A nanobody against a mycobacterial nucleotidyl transferase domain

The target was a polymerase nucleotidyl transferase domain-containing protein from Mycobacteriales, possibly just one domain of it. Its site spanned helix, strand and loop.

Target sequence: MALSANELNLPVELARLREILERHSVAEASVFGSYARGSAGPGSDLDLLVEFSPEADPWEFLALQEELNSILSGGADVVTRLNKHFAQYVEPDLVRIV

Starting nanobody: QVQLQESGGGLVQAGGSLRLSCAASGRTIRVYAMGWFRQAPGKEREFVAAVDLISGTTYNADSVKGRFTISRDNAKNTVSLQMNSLKPEDTAVYYCAALIEDLDTGLARFYWGQGTQVTVSS

Predicted complex (target, then binder):
């Protein structure tokens, strides 16, 4: 059962997370993994599936990851889809936040 | 399991040369970009050089232009950094970074190597 964005117990305020994502040219973002399932514990990383705006600098990906790791004690795992035509993977617990 | 393996670091006299290598390995992967960063004691990690493995375009930081050359071997998912005219200020741990897609999931992320030490003595 997927939680809504407002039901997430995130390691950072949702409003702050959205602000960070926008600064890094993220057009869409979803939480998955233990935070999306409501099962995160001490030391859990924040799992994010992101899509960057078409004009984004390719290094924005690395910059986003480094910023999130600097503010989150459990760190972040940021992934993206580079080739949407061949992706068949569906995370069962995606929660859209952007 | 995706791994990045750096090699080629060591101790060299000023004015000398070293060649670093980084190989990406894993099942069913595609490597989109590879590059080098370095971190000297007491300093922040800084960009050195990168290559887009799809287009072949290379990028160099201004501080190493004319002295360092990045090259690729796409068949082996390997990049090399030829470092010439080395200076003591080039002393740092050099890290490989790569943007790698897992073809089974279509998801891509950056990976870091563990680093290789380069020491340039005067």

All structures and changes in binding described here were computed, not measured. Numbering runs sequentially along each chain, without an antibody scheme. Mutations were always made in the nanobody, on the best design so far, called the working design.

Trial 1 combined Tyr32Leu in CDR1 with Gly106Lys in CDR3. Tyr32 had packed on the target's Leu82, and Gly106 had grazed its Thr80, Arg81, Leu82 and Ala87. Of the two designs, the better predicted binder was the working design. Leu32 still reached Leu82 and Lys106 lay against the target's Phe86, but the nanobody's Leu99 lost Leu82. Either mutation could have been responsible.

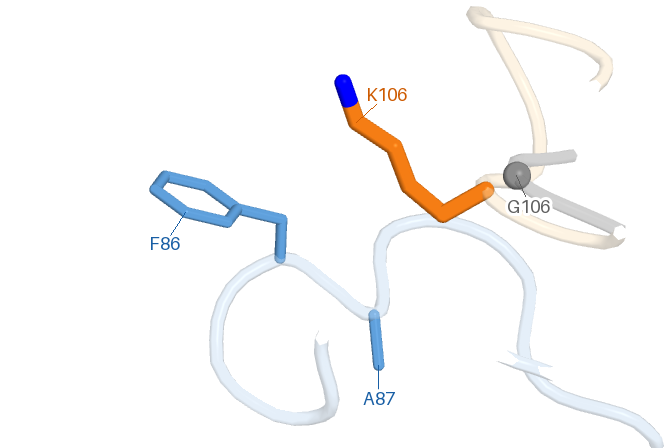
Gly106Lys near the target's Phe86 and Ala87, with the old side chain gray, the new one orange and target residues blue. Only one of the repeated predictions is pictured each time, with dashes for its possible hydrogen bonds; only those that persist from model to model count as bonds in the text.

Trial 2 made Thr105Phe and Phe110Met in CDR3. Thr105 had rested on the target's Tyr89, and Phe110 on its hydrophobic Trp59, Phe61 and Leu62. The pair greatly weakened predicted binding. No reliable complex emerged, so added bulk at 105 could not be separated from the change at 110.

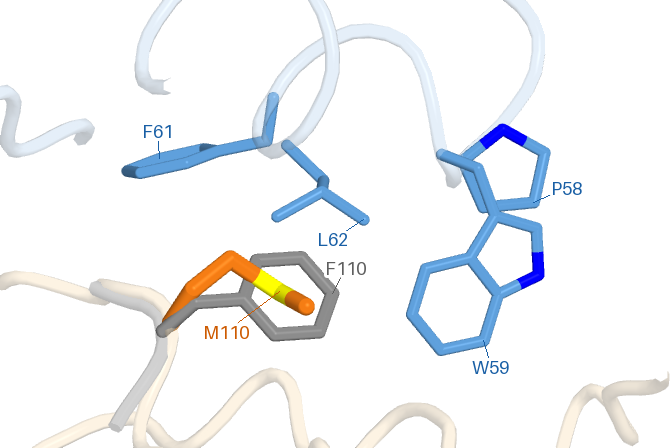
Phe110Met beside the target's Pro58, Trp59, Phe61 and Leu62.

Trial 3 paired Arg30Lys with Tyr32Leu. In CDR1, Arg30 had brushed the target's Asn83, next to Tyr32's partner Leu82. Modelled binding strength seemed lower than for the working design. Lys30 made no lasting contact, while Leu32 kept Leu82. The nanobody's Tyr59 gained the target's Pro58, but its Leu99 again lost Leu82. The shared Tyr32Leu became a suspect.

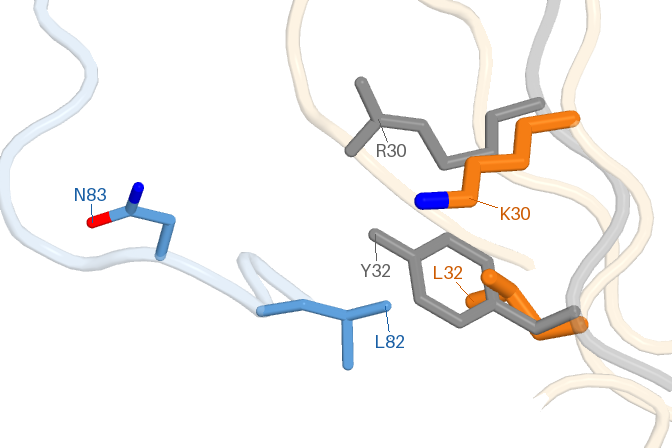
Tyr32Leu and Arg30Lys with the target's Leu82 and Asn83.

Trial 4 joined Tyr32Leu, at the target's Leu82, to Leu53Trp, at a CDR2 position without stable contact. Predicted binding was down. Trp53 found no partner and Leu32 stayed on Leu82. The nanobody's Phe47 and Glu101 gained the target's Trp59 and Leu82 respectively, but its Leu99 and Ala108 left Leu82 and its Thr105 left Tyr89, suggesting a less favorable seating of CDR3.

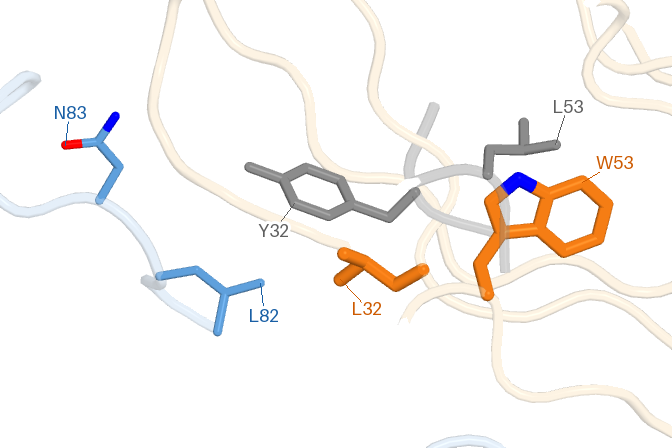
Tyr32Leu and Leu53Trp, drawn with the target's Leu82 and Asn83.

Trial 5 introduced Thr105Val and Phe110Leu, replacing the residues on the target's Tyr89 and on its Trp59, Phe61 and Leu62. The substitutions sharply reduced predicted affinity, leaving the binding orientation uncertain. Valine resembles threonine in shape but lacks its hydroxyl, and leucine keeps phenylalanine's greasiness without its ring. Hydrophobicity alone was apparently not enough.

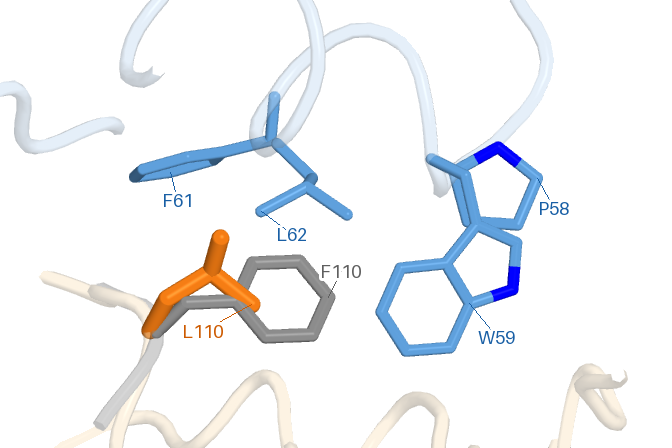
Phe110Leu against the target's Pro58, Trp59, Phe61 and Leu62.

Trial 6 made Ser55Thr and Thr57Ile in CDR2, where neither original residue had held a contact. The computed verdict was a roughly equivalent binder, and the working design stayed. The new side chains also remained clear of the target, which probably explained the indifference.

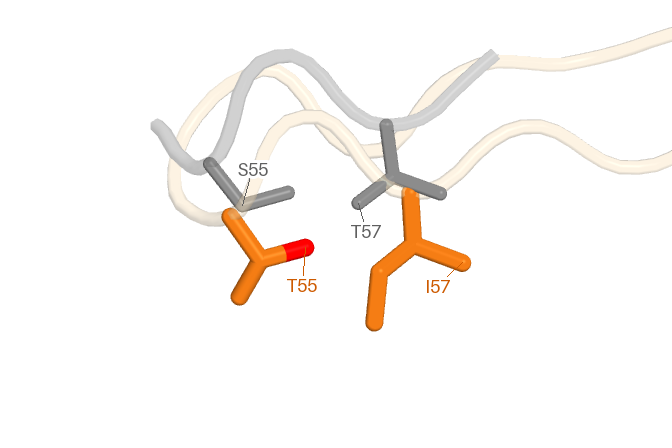
Ser55Thr and Thr57Ile, with no target residue close enough to draw.

Trial 7 combined Tyr32Leu with Leu103Ile. Tyr32 had lain on the target's Leu82, while Leu103 in CDR3 had no regular partner. Between variant and working design, the prediction favored the working design. Leu32 retained Leu82, and Ile103 only skimmed the target's Phe86. The nanobody's Leu99 kept its contacts this time, so their loss could not explain every Tyr32Leu result.

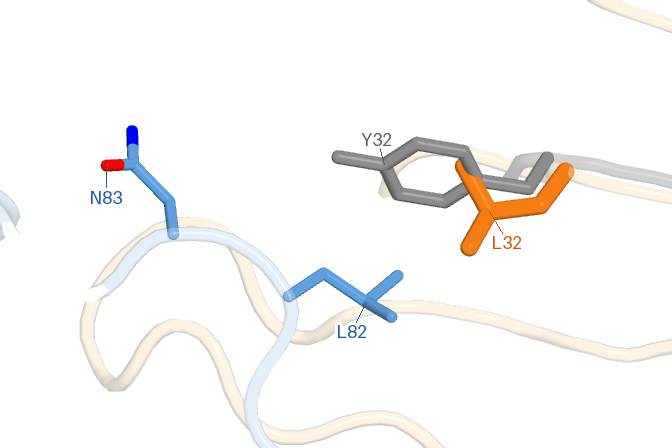
Tyr32Leu next to the target's Leu82 and Asn83.

Trial 8 made Glu101Phe and Arg109Ser in CDR3. Glu101 had lightly touched the target's Asn83, while Arg109 had formed a salt bridge with its Asp77 and packed on its Val79. These mutations weakened modelled binding severely, and no dependable pose remained. Serine has neither arginine's charge nor its reach, a plausible cause, although Phe101 may have contributed.

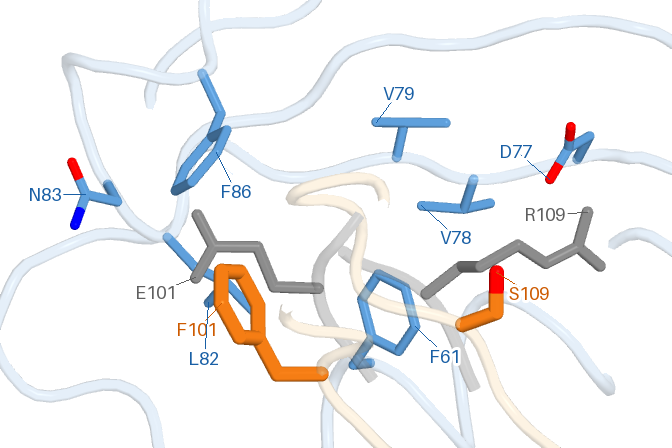
Arg109Ser and Glu101Phe with the target's Phe61, Asp77, Val78, Val79, Leu82, Asn83 and Phe86.

Trial 9 paired Tyr32Phe with Glu101Lys, changing the residues on the target's Leu82 and near its Asn83. Predicted binding strength was far below the working design's, and the nanobody could not be placed with confidence. One mutation removed a hydroxyl and the other reversed a charge, but the original contacts did not explain so large a drop.

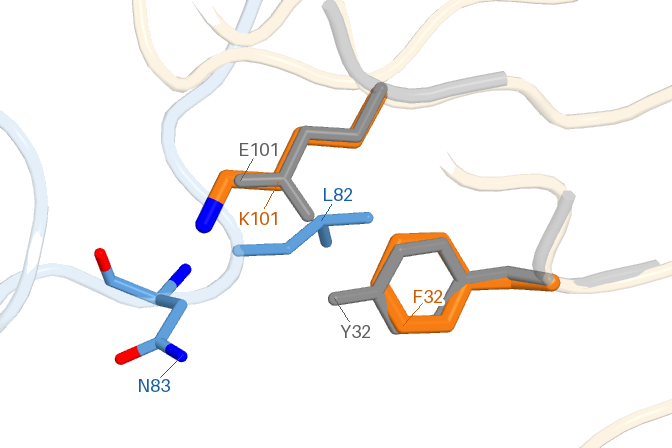
Tyr32Phe and Glu101Lys near the target's Leu82 and Asn83, with the variant laid onto the earlier design's pose.

Trial 10 combined Leu99Val and Gly106Lys in CDR3. Leu99 had packed on the target's Phe61 and Leu82, and Gly106 had sat loosely by its Thr80 to Leu82 and Ala87. Computed binding was down steeply, with no trustworthy pose. Valine may have been too short to reach Leu99's partners, and lysine may have restricted a loop that relied on glycine's flexibility.

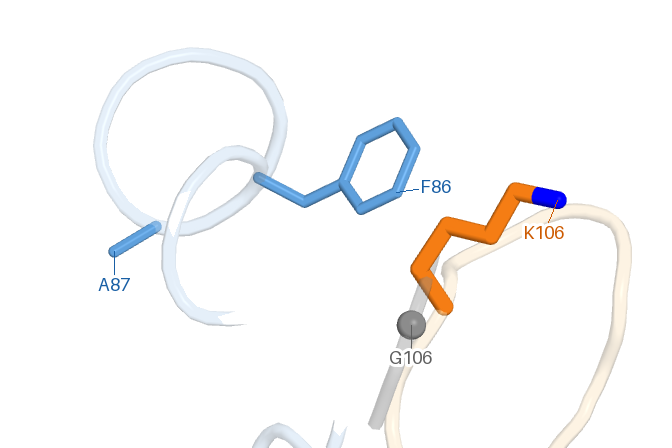
Gly106Lys beside the target's Phe86 and Ala87.

Trial 11 made Arg30Ile and Tyr32Leu, replacing a faint contact with the target's Asn83 and the ring on its Leu82. The substitutions reduced expected affinity. Ile30 had no steady partner, and Leu32 still met Leu82. Tyr32Leu had now lost ground with every companion mutation, suggesting that leucine was a poor stand-in for tyrosine, though it was never tested alone.

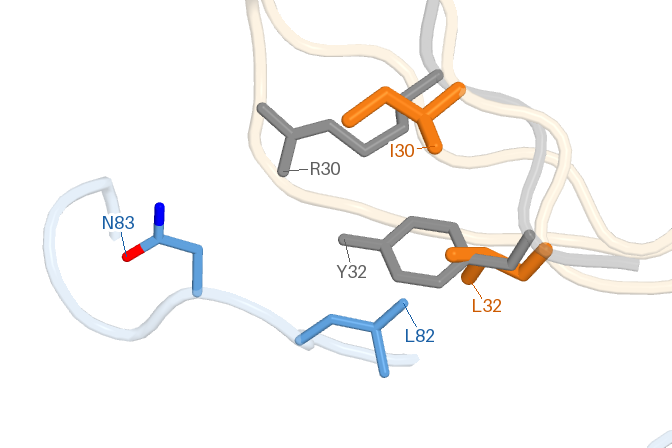
Tyr32Leu and Arg30Ile with the target's Leu82 and Asn83.

Trial 12 joined Leu107Thr to Phe110Leu. Leu107 had packed on the target's Val79 and Arg81, and Phe110 on its Trp59, Phe61 and Leu62. The predicted verdict was a badly impaired binder whose position was unresolved. A shorter, polar threonine would cover Val79 less well, but Phe110Leu had also featured in an earlier large loss.

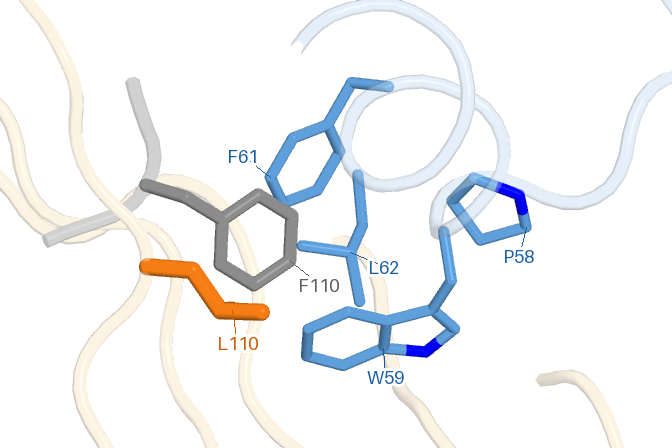
Phe110Leu near the target's Pro58, Trp59, Phe61 and Leu62.

Trial 13 made Thr105Ser and Phe110Pro, again changing the residues on the target's Tyr89 and on its Trp59, Phe61 and Leu62. Of the two designs, the better predicted binder was the variant, which became the working design. Ser105 only brushed the target's Ala87 and Tyr89, while Pro110 packed on Phe61, Leu62 and Gln65. The nanobody's Arg45, Phe47 and Tyr59 gained the target's Glu66, Trp59 and Pro58 respectively, although its Leu99 lost Leu82.

An aromatic ring at 110 was thus dispensable. Proline may have stiffened CDR3 in a useful shape, as methionine and leucine could not. Alternatively, the small, polar serine may have suited 105 better than phenylalanine or valine. Neither mutation could be credited alone.

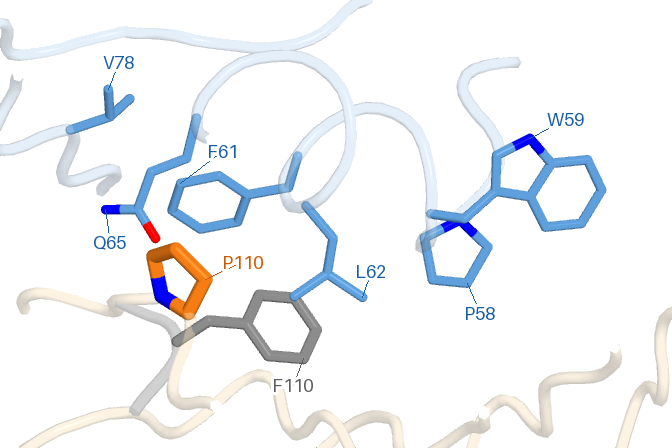
Phe110Pro among the target's Pro58, Trp59, Phe61, Leu62, Gln65 and Val78.

Trial 14 added Ala97Ile and Arg109Val to this new working design. Ala97, at the base of CDR3, had packed on the target's Leu62, and Arg109 had engaged its Asp77 and Val79. The mutations markedly weakened predicted binding and gave no credible pose. Valine, like serine earlier, could not form the salt bridge, and isoleucine may have crowded Leu62.

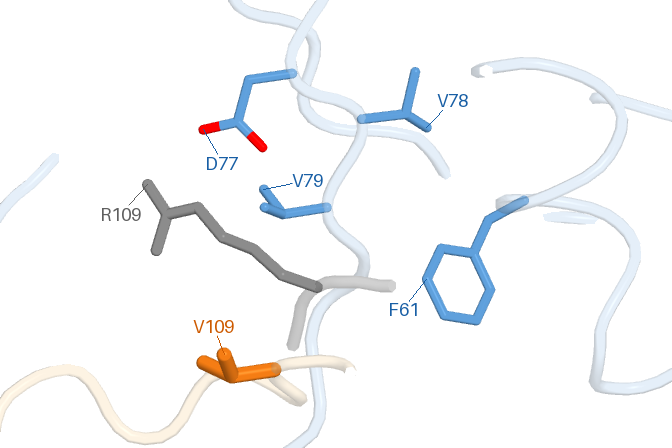
Arg109Val with the target's Phe61, Asp77, Val78 and Val79.

Trial 15 combined Tyr32Ile with Pro110Gln. Tyr32 had rested on the target's Leu82, and Pro110 on its Phe61, Leu62 and Gln65. Modelled binding strength seemed much lower than for the working design. Both replacements kept those partners. Gln110 also hydrogen-bonded to the backbone of Phe61 and Leu62, and the nanobody's Gly106 to that of Leu82. However, its Leu99 lost the target's Pro58 and Leu62, and its Trp112 lost Leu62. The added bonds apparently did not offset the lost packing or the loss of the tyrosine and proline rings.

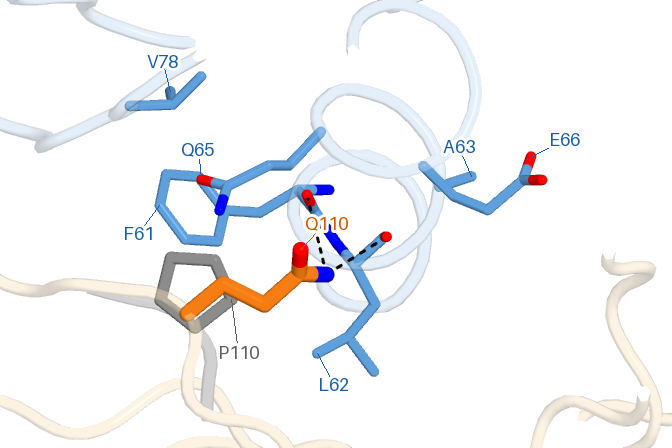
Pro110Gln beside the target's Phe61, Leu62, Ala63, Gln65, Glu66 and Val78.

Trial 16 made Tyr59Asp in CDR2 and Tyr111Ala in CDR3. The nanobody's Tyr59 had packed on the target's Asp57, Pro58 and Trp59, while Tyr111 had grazed its Leu62. Predicted binding was up, and both mutations were kept. Neither new residue held a contact, but the nanobody's Ala33, Ala50 and Ala97 all gained the target's Trp59. Its Phe47 lost Trp59, Arg45 lost the target's Glu66, and Ala97 lost Leu62. Removing one or both bulky rings may have let Trp59 settle against the small alanines.

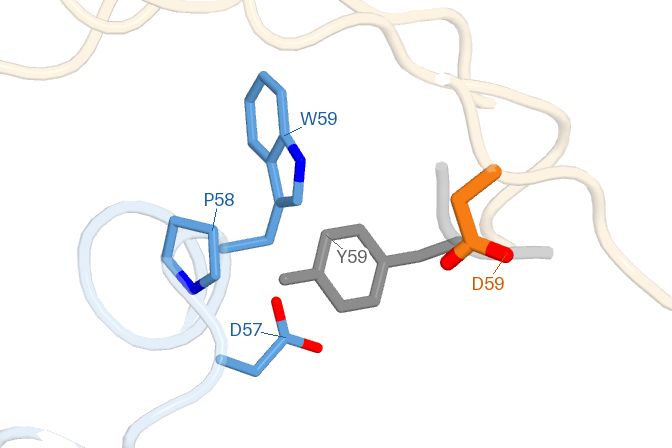
Tyr59Asp with the target's Asp57, Pro58 and Trp59.

The best design overall carried Tyr59Asp, Thr105Ser, Phe110Pro and Tyr111Ala. It was predicted to bind far better than the start, with a confidently modelled interface.

Final nanobody: QVQLQESGGGLVQAGGSLRLSCAASGRTIRVYAMGWFRQAPGKEREFVAAVDLISGTTDNADSVKGRFTISRDNAKNTVSLQMNSLKPEDTAVYYCAALIEDLDSGLARPAWGQGTQVTVSS

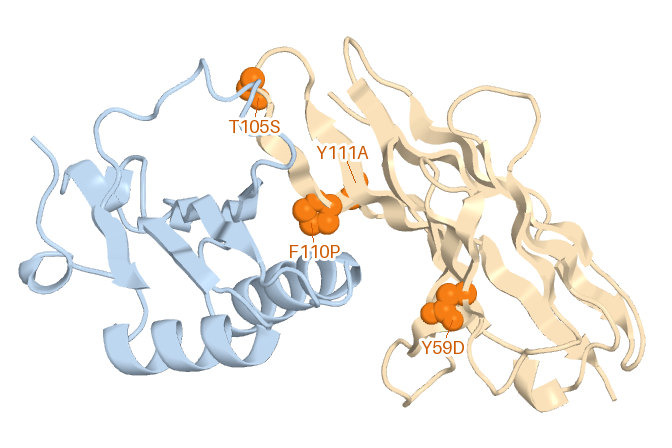
The final complex, with the target pale blue, the nanobody pale orange and side chains that differ from the start as orange spheres.

The predictions favored close nonpolar packing on the target's helical patch. Its Trp59 was met by the nanobody's small Ala33, Ala50 and Ala97, together with Phe37 and Leu99. Leu99 also covered the target's Pro58 and Phe61, while the compact, rigid Pro110 met Phe61, Leu62 and Gln65. From the framework, Phe37 and Trp112 packed on Leu62, and Trp112 hydrogen-bonded to the target's Glu66.

Along the target's strand and loop, the favored arrangement had a long, positive Arg109 on Asp77, a hydrophobic Leu107 on Val79, and Ala108 bonded backbone to backbone with Thr80. The nanobody's Tyr32, Glu101 and Ala108 gathered around the target's Leu82.

Because mutations came in pairs, the cautions remained inferences. The predictions argued against replacing the nanobody's Tyr32, Glu101, Gly106 or Arg109, shortening Leu99 or Leu107, enlarging Ala97, and putting flexible side chains at 110 or hydrophobic ones at 105. They favored the design with serine at 105 and smaller residues at 59 and 111, even though those side chains made little or no contact themselves.